A tryptophan near the C terminus marks one end of this site, its broad indole ring lying beside a patch of leucines. The target is a ligase-CoA domain-containing protein from Chloroflexota, and the design is a 63-residue minibinder with two helices.

Target sequence: MLTADLCEELGLRVPPLPQDVEAKVAEKAPDLAGWVTNPVDQSILAGSGLGGAQVLEWLDESPAIDMLVGNVGEPWAFGRPNGEAIVRRVTERFIEVAAKTNKPFAVVLGPSDYADEERWRVVSEARERLVEAGVAVFPSVERAVRTLARLARKWSSRQD

Starting binder: MSSSRLRRLRPELSPMYLSANRDVLEAQARRDGLSPAEVERVLRAYKKAFDKLIEKFARRARR

Modelled complex:
């Protein structure tokens, strides 16, 4: 499923990464220049020293960006030795982003039902933490984008 | 004025958010053995989080 194609089909604009954000990515992680997008995918940032929450904070500062989507990237994290800690850290960082931003912000954390009991517990705890902190959470990018598109359409039609 | 428009939107939009998360909520209730009171607390937390998302859309509409 292509996130940009789905956004366009539903009437959402997916702008290119703003130049000021691209410059910061190129400075911190030159190997990733051109790969970082909105929604920010933590798995693409892995190994660079650049966290997904940092990119979201830069996007929050940019006037070209109307809304933020953060993907926790837990499948990649579970492939790492410290995956549980990574999921928890990313979760807390996304909560901090949500508290600071005035832009609509949604978090993607899925799948909905892990067979592995330990992964289920890690993901369930992270989801509860996000929701209790007042962050709207969705189990897939598709569901997040569909909801955001519906809100954006209702919002634009309510112009005075 | 914008406050009353937000209230009219909430009942219309809450089923949309719950529908997007139904399978996750059902899995959580099943696997964690949630009591009816615990399910209700979880549903309220989801609704509260969604209301905050809606408020951010509303604030941007005021230009």
């Amino acid at each position: 499923m292509l996130t940009a194609d789905l956004c366009e089909e539903l009437g959402l604009r997916v702008p290119p990464l703003p130049q000021d954000v691209e410059a910061k990515v190129a400075e911190k992680a030159p190997d990733l220049a051109g790969w970082v997008t909105n929604p920010v995918d933590q798995s693409i940032l892995a190994g660079s020293g650049l966290g997904g929450a940092q990119v979201l904070e830069w996007l929050d500062e940019s006037p070209a960006i109307d809304m933020l989507v953060g993907n926790v990237g837990e499948p990649w994290a579970f492939g790492r030795p410290n995956g549980e800690a990574i999921v928890r850290r990313v979760t807390e960082r996304f909560i901090e982003v949500a508290a600071k931003t005035n832009k609509p912000f949604a978090v993607v954390l899925g799948p909905s039902d892990y067979a592995d009991e330990e992964r289920w517990r890690v993901v369930s705890e992270a989801r509860e933490r996000l929701v209790e902190a007042g962050v709207a959470v969705f189990p897939s990018v598709e569901r997040a984008v569909r909801t955001l598109a519906r809100l954006a359409r209702k919002w634009s039609s309510r112009q005075d | 004025m914008s406050s009353s428009r937000l209230r009219r939107l909430r009942p219309e939009l809450s089923p949309m958010y719950l529908s997007a998360n139904r399978d996750v909520l059902e899995a959580q209730a099943r696997r964690d053995g949630l009591s009816p009171a615990e399910v209700e607390r979880v549903l309220r937390a989801y609704k509260k989080a969604f209301d905050k998302l809606i408020e951010k859309f509303a604030r941007r509409a005021r230009r």

Every verdict on binding here comes from assessing the interface of a predicted structure, so structures and outcomes alike are computed rather than measured.

At the start, the binder's first helix runs past target Phe138 and Arg143 toward Asp113 and Trp120. Its second helix crosses target Pro104 and Leu151 to reach the landmark tryptophan, Trp155. Each mutant is made from the best design so far and compared with it.

## Mutant 1: positions 12 and 27

In p.Glu12Tyr/p.Ala27Lys, the original glutamate has no regular partner, while the alanine rests against target Asp113 and Trp120. The ranking is essentially unchanged. Lys27 keeps both neighbours and adds a salt bridge to Asp113, while Tyr12 stays unengaged. An exposed ion pair may only repay the cost of shedding water. Neither change is kept.

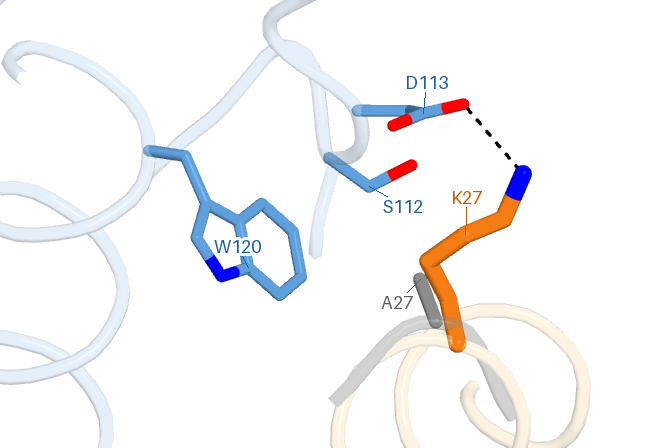
The change p.Ala27Lys, with the old side chain in gray, the new one in orange, and target Ser112, Asp113 and Trp120 in blue. Throughout, dashed lines are the polar contacts of just the one model drawn; the text goes by what most predictions agree on, which may be fewer bonds.

## Mutant 2: position 13

The change p.Leu13Trp enlarges a first-helix leucine that makes no lasting contact with the target. The predicted effect is neutral, and leucine stays. Tryptophan finds no stable partner either, suggesting that bulk alone does not bring this position into the interface.

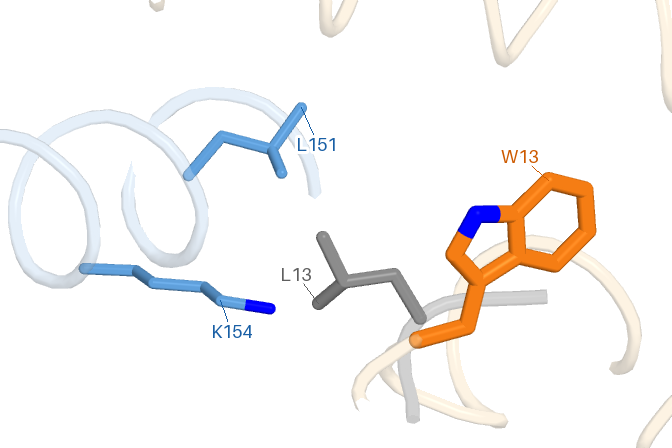
The change p.Leu13Trp near target Leu151 and Lys154.

## Mutant 3: position 57

With p.Phe57Met, the second helix gives up a ring nestled among target Met67, Pro104, Leu148, Leu151, Ala152 and Trp155. This mutant ranks about level and is set aside. Methionine reaches only Pro104 and Leu151, and binder Leu53 loses target Leu148 and Leu151. The contacts do not explain why this thinner packing is tolerated.

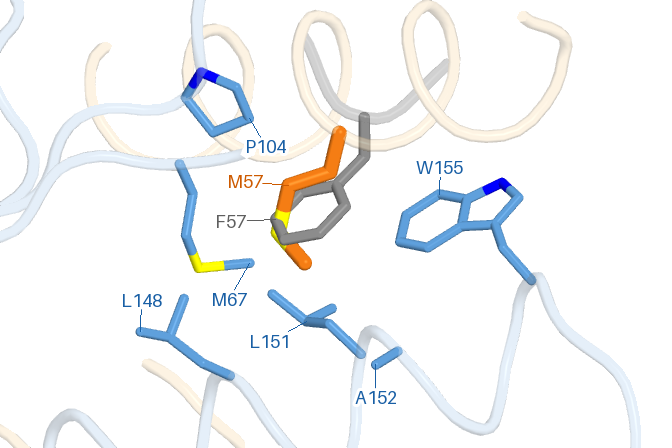
The change p.Phe57Met among target Met67, Pro104, Leu151 and Trp155.

## Mutant 4: position 16

Binder Met16 lies against target Thr147, Arg150 and Leu151, and p.Met16Tyr makes it aromatic. The modelled interface neither improves nor deteriorates, so methionine remains. Tyrosine touches only Arg150; a ring against arginine may compensate for the lost packing.

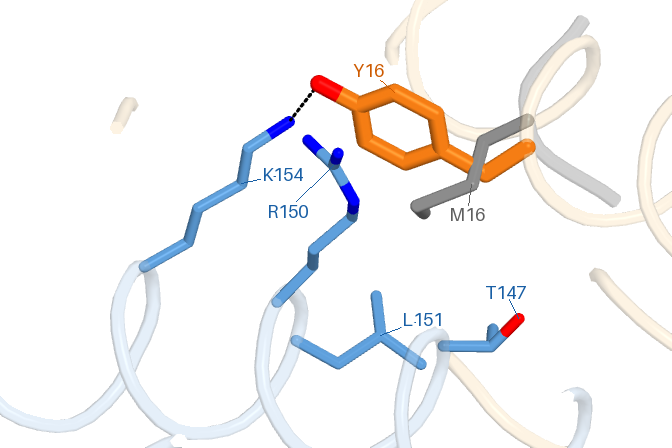
The change p.Met16Tyr beside target Thr147, Arg150 and Leu151.

## Mutant 5: positions 20 and 31

The pair p.Ala20Trp/p.Arg31Glu alters the first helix. Ala20 touches target Phe138, and its backbone hydrogen-bonds to target Arg143. Binder Arg31 forms salt bridges with target Asp113 and Glu117, bonds to the Tyr114 backbone and leans on Trp120.

By the model, this mutant is far less likely to bind, and it is dropped. It cannot be placed reliably, so its contacts are unknown. Glutamate would plausibly repel the acidic patch, and tryptophan could crowd a close approach, but their effects cannot be separated.

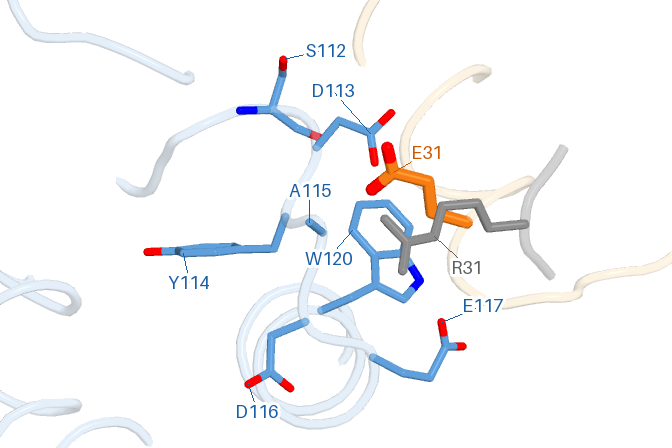
The change p.Arg31Glu, laid onto the earlier design's pose, with target Asp113, Tyr114, Glu117 and Trp120.

## Mutant 6: positions 5, 11 and 13

In p.Arg5Ala/p.Pro11Asp/p.Leu13Met, all three original residues sit early in the first helix without consistently touching the target. The mutant ranks far better and becomes the best design so far.

Met13 settles against target Arg150, Leu151 and Lys154, Ala5 grazes target Arg158, and Asp11 remains free. Binder Met1 now reaches target Trp155, and binder Leu9 meets Leu151 and Lys154, although binder Met16, Phe50 and Leu53 lose Leu151. Flexible methionine may fit where leucine and tryptophan do not, and removing proline may regularize the helix. This mutant alone cannot apportion the credit.

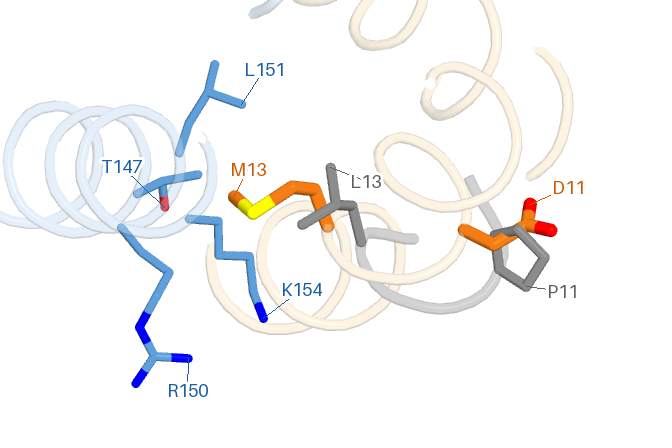
The changes p.Leu13Met/p.Pro11Asp with target Arg150, Leu151 and Lys154.

## Mutant 7: position 60

The change p.Arg60Gln neutralizes an arginine that pairs with target Asp66 but also lies against the positively charged target Lys103. The ranking holds steady, and arginine is retained. Glutamine hydrogen-bonds to the side chain and backbone of Asp66. These bonds, with relief from repulsion, probably offset the missing salt bridge.

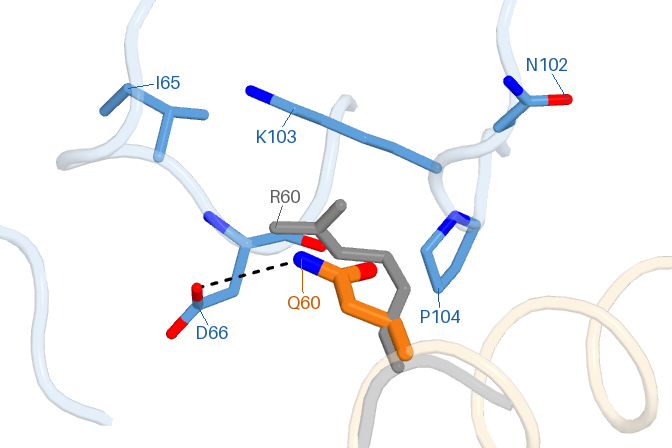
The change p.Arg60Gln beside target Asp66 and Lys103.

## Mutant 8: position 3

Near the binder's N terminus, p.Ser3Arg replaces a serine outside the interface. Binding is predicted to be about as likely as before, and the change is not adopted. Arginine also lacks a partner, which probably leaves its charge little to act on.

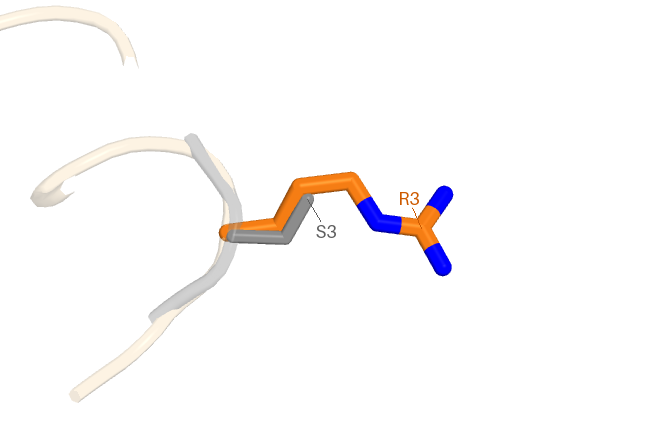
The change p.Ser3Arg, with no target residue close enough to draw.

## Mutant 9: positions 24, 30 and 49

Both helices change in p.Val24Leu/p.Arg30Lys/p.Ala49Val. Val24 sits among target Ser112, Arg127 and Pro139, Arg30 pairs with target Asp113, and Ala49 faces target Gly134 and Val135. The modelled interface deteriorates sharply, and the set is discarded.

Leu24 touches target Pro111 and Pro139, Lys30 loses the salt bridge, and Val49 adds target Val131 and Ala136. Added contacts need not mean a better fit: the larger side chains may push the helices off their seat, or the lost ion pair may be responsible.

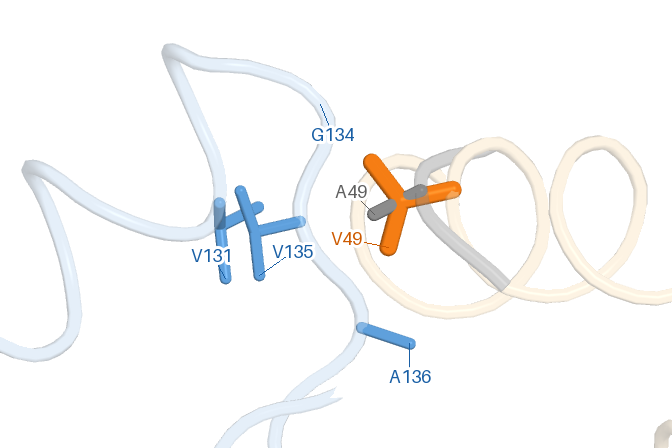
The change p.Ala49Val against target Val131, Gly134, Val135 and Ala136.

## Mutant 10: positions 17 and 20

In p.Tyr17Val/p.Ala20Trp, the outgoing tyrosine contacts target Ala136 and Phe138 and hydrogen-bonds to the Val137 backbone. The alanine meets target Phe138 and Arg143. The predicted effect is strongly negative, so both original residues stay.

Val17 retains only Phe138. Trp20 keeps alanine's neighbours but loses the backbone bond to Arg143, and binder Asn21 also lets go of Val137. Disrupted hydrogen bonding along this target strand is a likely cause. Both mutants carrying Trp20 fare badly, though neither isolates it.

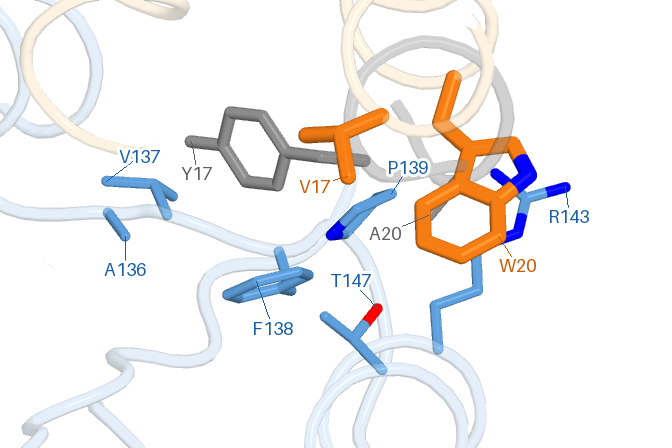
The changes p.Tyr17Val/p.Ala20Trp with target Val137, Phe138 and Arg143.

## Mutant 11: positions 30 and 50

The pair p.Arg30Thr/p.Phe50Leu replaces the arginine bridging to target Asp113 and a ring touching target Thr147. This mutant ranks worse and is not kept. Neither new residue holds on to the target, and binder Tyr17 loses its bond to target Val137. Both replacements may simply be too short.

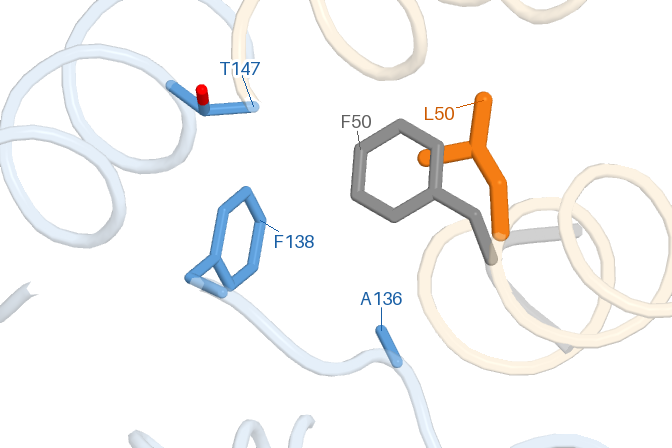
The change p.Phe50Leu near target Ala136, Phe138 and Thr147.

## Mutant 12: position 56

The change p.Lys56Tyr removes a lysine that lies along target Asn102, Lys103 and Pro104 and hydrogen-bonds to the backbones of Ala98 and Thr101. The model finds binding less likely, so lysine stays. Tyrosine preserves the packing along this loop but not the bonds. This suggests that lysine's ammonium group, a good donor to backbone carbonyls, matters here.

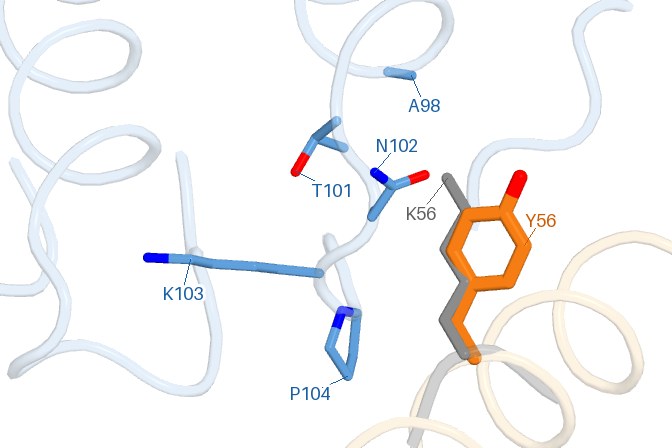
The change p.Lys56Tyr with target Ala98, Thr101, Asn102 and Pro104.

## Mutant 13: positions 5 and 30

In p.Ala5Leu/p.Arg30Met, the alanine only brushes target Arg158, while the arginine pairs with target Asp113. The modelled interface deteriorates, and the pair is dropped. Leu5 makes fuller contact with Arg158, but Met30 has no partner. Every replacement of Arg30 loses the salt bridge and ranks lower, which implicates that bridge, although other changes always accompany it.

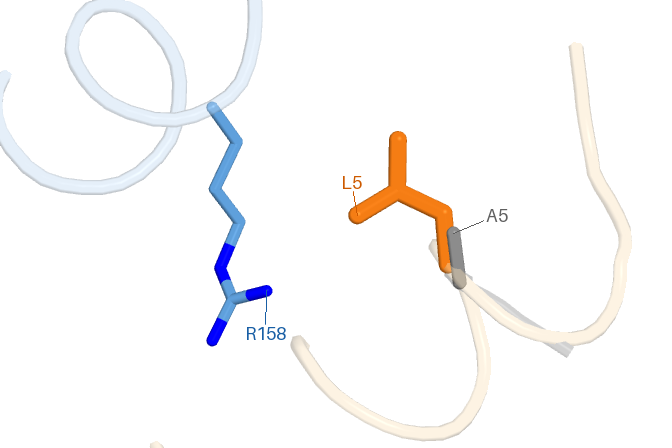
The change p.Ala5Leu beside target Arg158.

## Mutant 14: position 13

With p.Met13Leu, the starting residue replaces the methionine lying against target Arg150, Leu151 and Lys154. The mutant ranks far worse, and methionine is retained. Leucine misses Lys154, binder Glu12 loses a salt bridge to target Arg158, and binder Tyr17 leaves target Ala136. This reversal isolates Met13 as an important part of the gain in mutant 6, probably through its longer, unbranched reach.

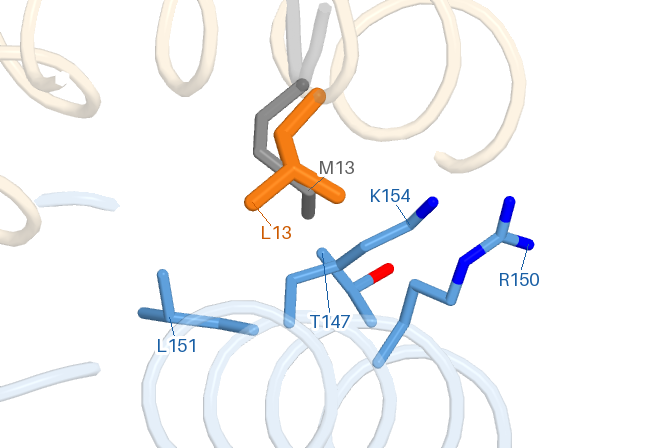
The change p.Met13Leu against target Arg150, Leu151 and Lys154.

## Mutant 15: position 21

Binder Asn21 hydrogen-bonds to the backbone of target Val137, and p.Asn21Leu substitutes a nonpolar group of similar size. A large negative effect is predicted, so asparagine stays. Leucine merely skims target Val137 and Pro139, while binder Ala20 loses its contact with target Phe138 and its bond to Arg143. The amide appears to anchor the helix by satisfying a backbone group that leucine cannot.

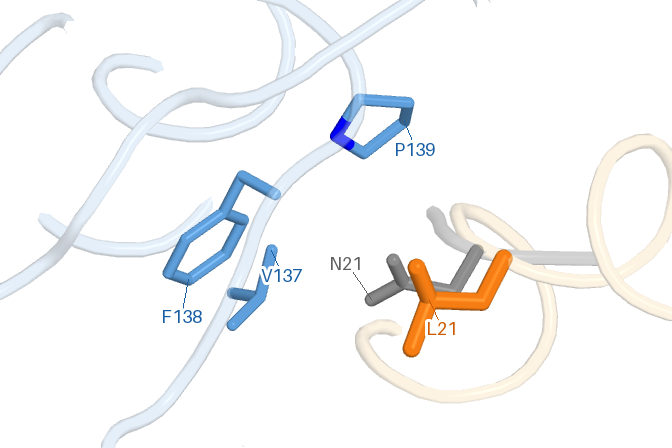
The change p.Asn21Leu near target Val137, Phe138 and Pro139.

## Mutant 16: position 10

The change p.Arg10Gln removes a first-helix charge with no persistent target partner. The modelled interface improves, making this the best design so far. Glutamine is equally unengaged, so contacts do not explain the gain. One possibility is that less positive charge suits the target's helix rich in arginine and lysine.

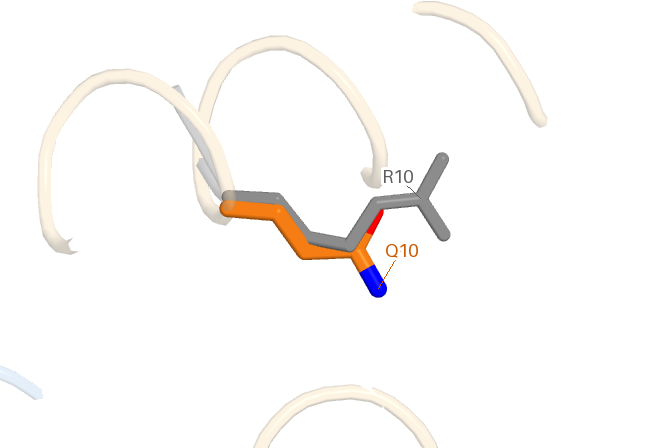
The change p.Arg10Gln, with no target residue near enough to show.

## Mutant 17: positions 12 and 56

In p.Glu12Lys/p.Lys56Leu, the outgoing glutamate forms salt bridges with target Lys154 and Arg158. The outgoing lysine bonds to the backbones of target Ala98 and Thr101 and lies along the adjoining loop. By the model, binding becomes far less likely, and neither change survives.

The binder shifts its pose. Lys12 scarcely reaches target Arg143, and Leu56 touches target Asn102 and Pro104 without hydrogen bonds. Charge repulsion and the lost backbone anchor could both contribute.

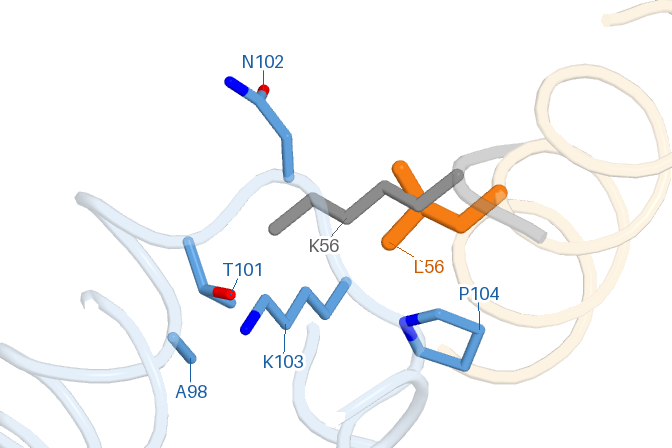
The change p.Lys56Leu with target Ala98, Thr101, Asn102 and Pro104.

## Mutant 18: positions 7 and 61

The pair p.Arg7Ala/p.Ala61Met replaces an unengaged arginine and a second-helix alanine touching target Trp155. The predicted effect is positive, and both changes are kept. Met61 spans target Trp155 and Asp66, while binder Arg60 gains a bond to the backbone of target Pro63. Wider packing, reduced positive charge or both may account for the gain.

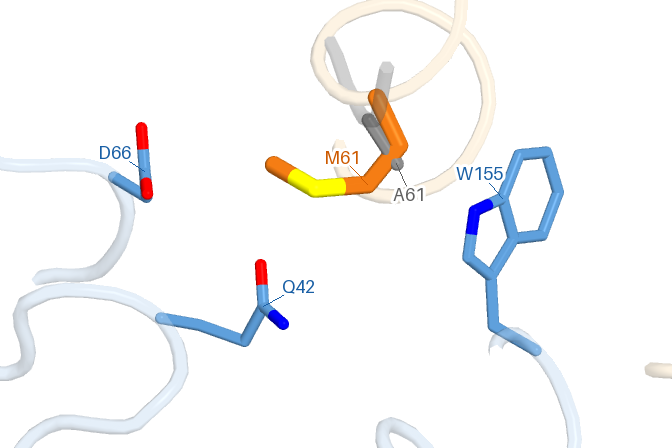
The change p.Ala61Met with target Gln42, Asp66 and Trp155.

## The resulting design

Mutant 18 is the best overall and ranks far better than the start. It carries p.Arg5Ala/p.Arg7Ala/p.Arg10Gln/p.Pro11Asp/p.Leu13Met/p.Ala61Met.

Final binder: MSSSALARLQDEMSPMYLSANRDVLEAQARRDGLSPAEVERVLRAYKKAFDKLIEKFARRMRR

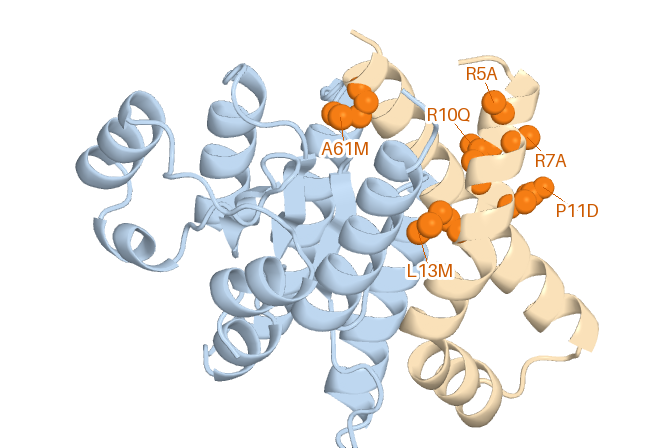
The whole final complex, with the target in pale blue, the binder in pale orange and side chains that differ from the start as orange spheres.

The predictions favor a binder that combines nonpolar packing with hydrogen bonds to the target's backbone. The clearest evidence supports flexible Met13 against target Arg150, Leu151 and Lys154, the amide of Asn21 at target Val137, and the amine of Lys56 at target Ala98 and Thr101.

Combined changes suggest keeping binder Tyr17, compact residues at 20, 24 and 49, arginines at 30 and 31 facing target Asp113, and glutamate at 12 facing target Lys154. Binder Leu53, Phe57 and Met61 cover the surface from target Pro104 to Trp155, with methionine tolerated at 57.

Trimming unpartnered arginines may help, perhaps by lowering the binder's positive charge. The predictions argue against removing backbone-binding polar groups and, less certainly, against enlarging closely seated residues or reversing paired charges.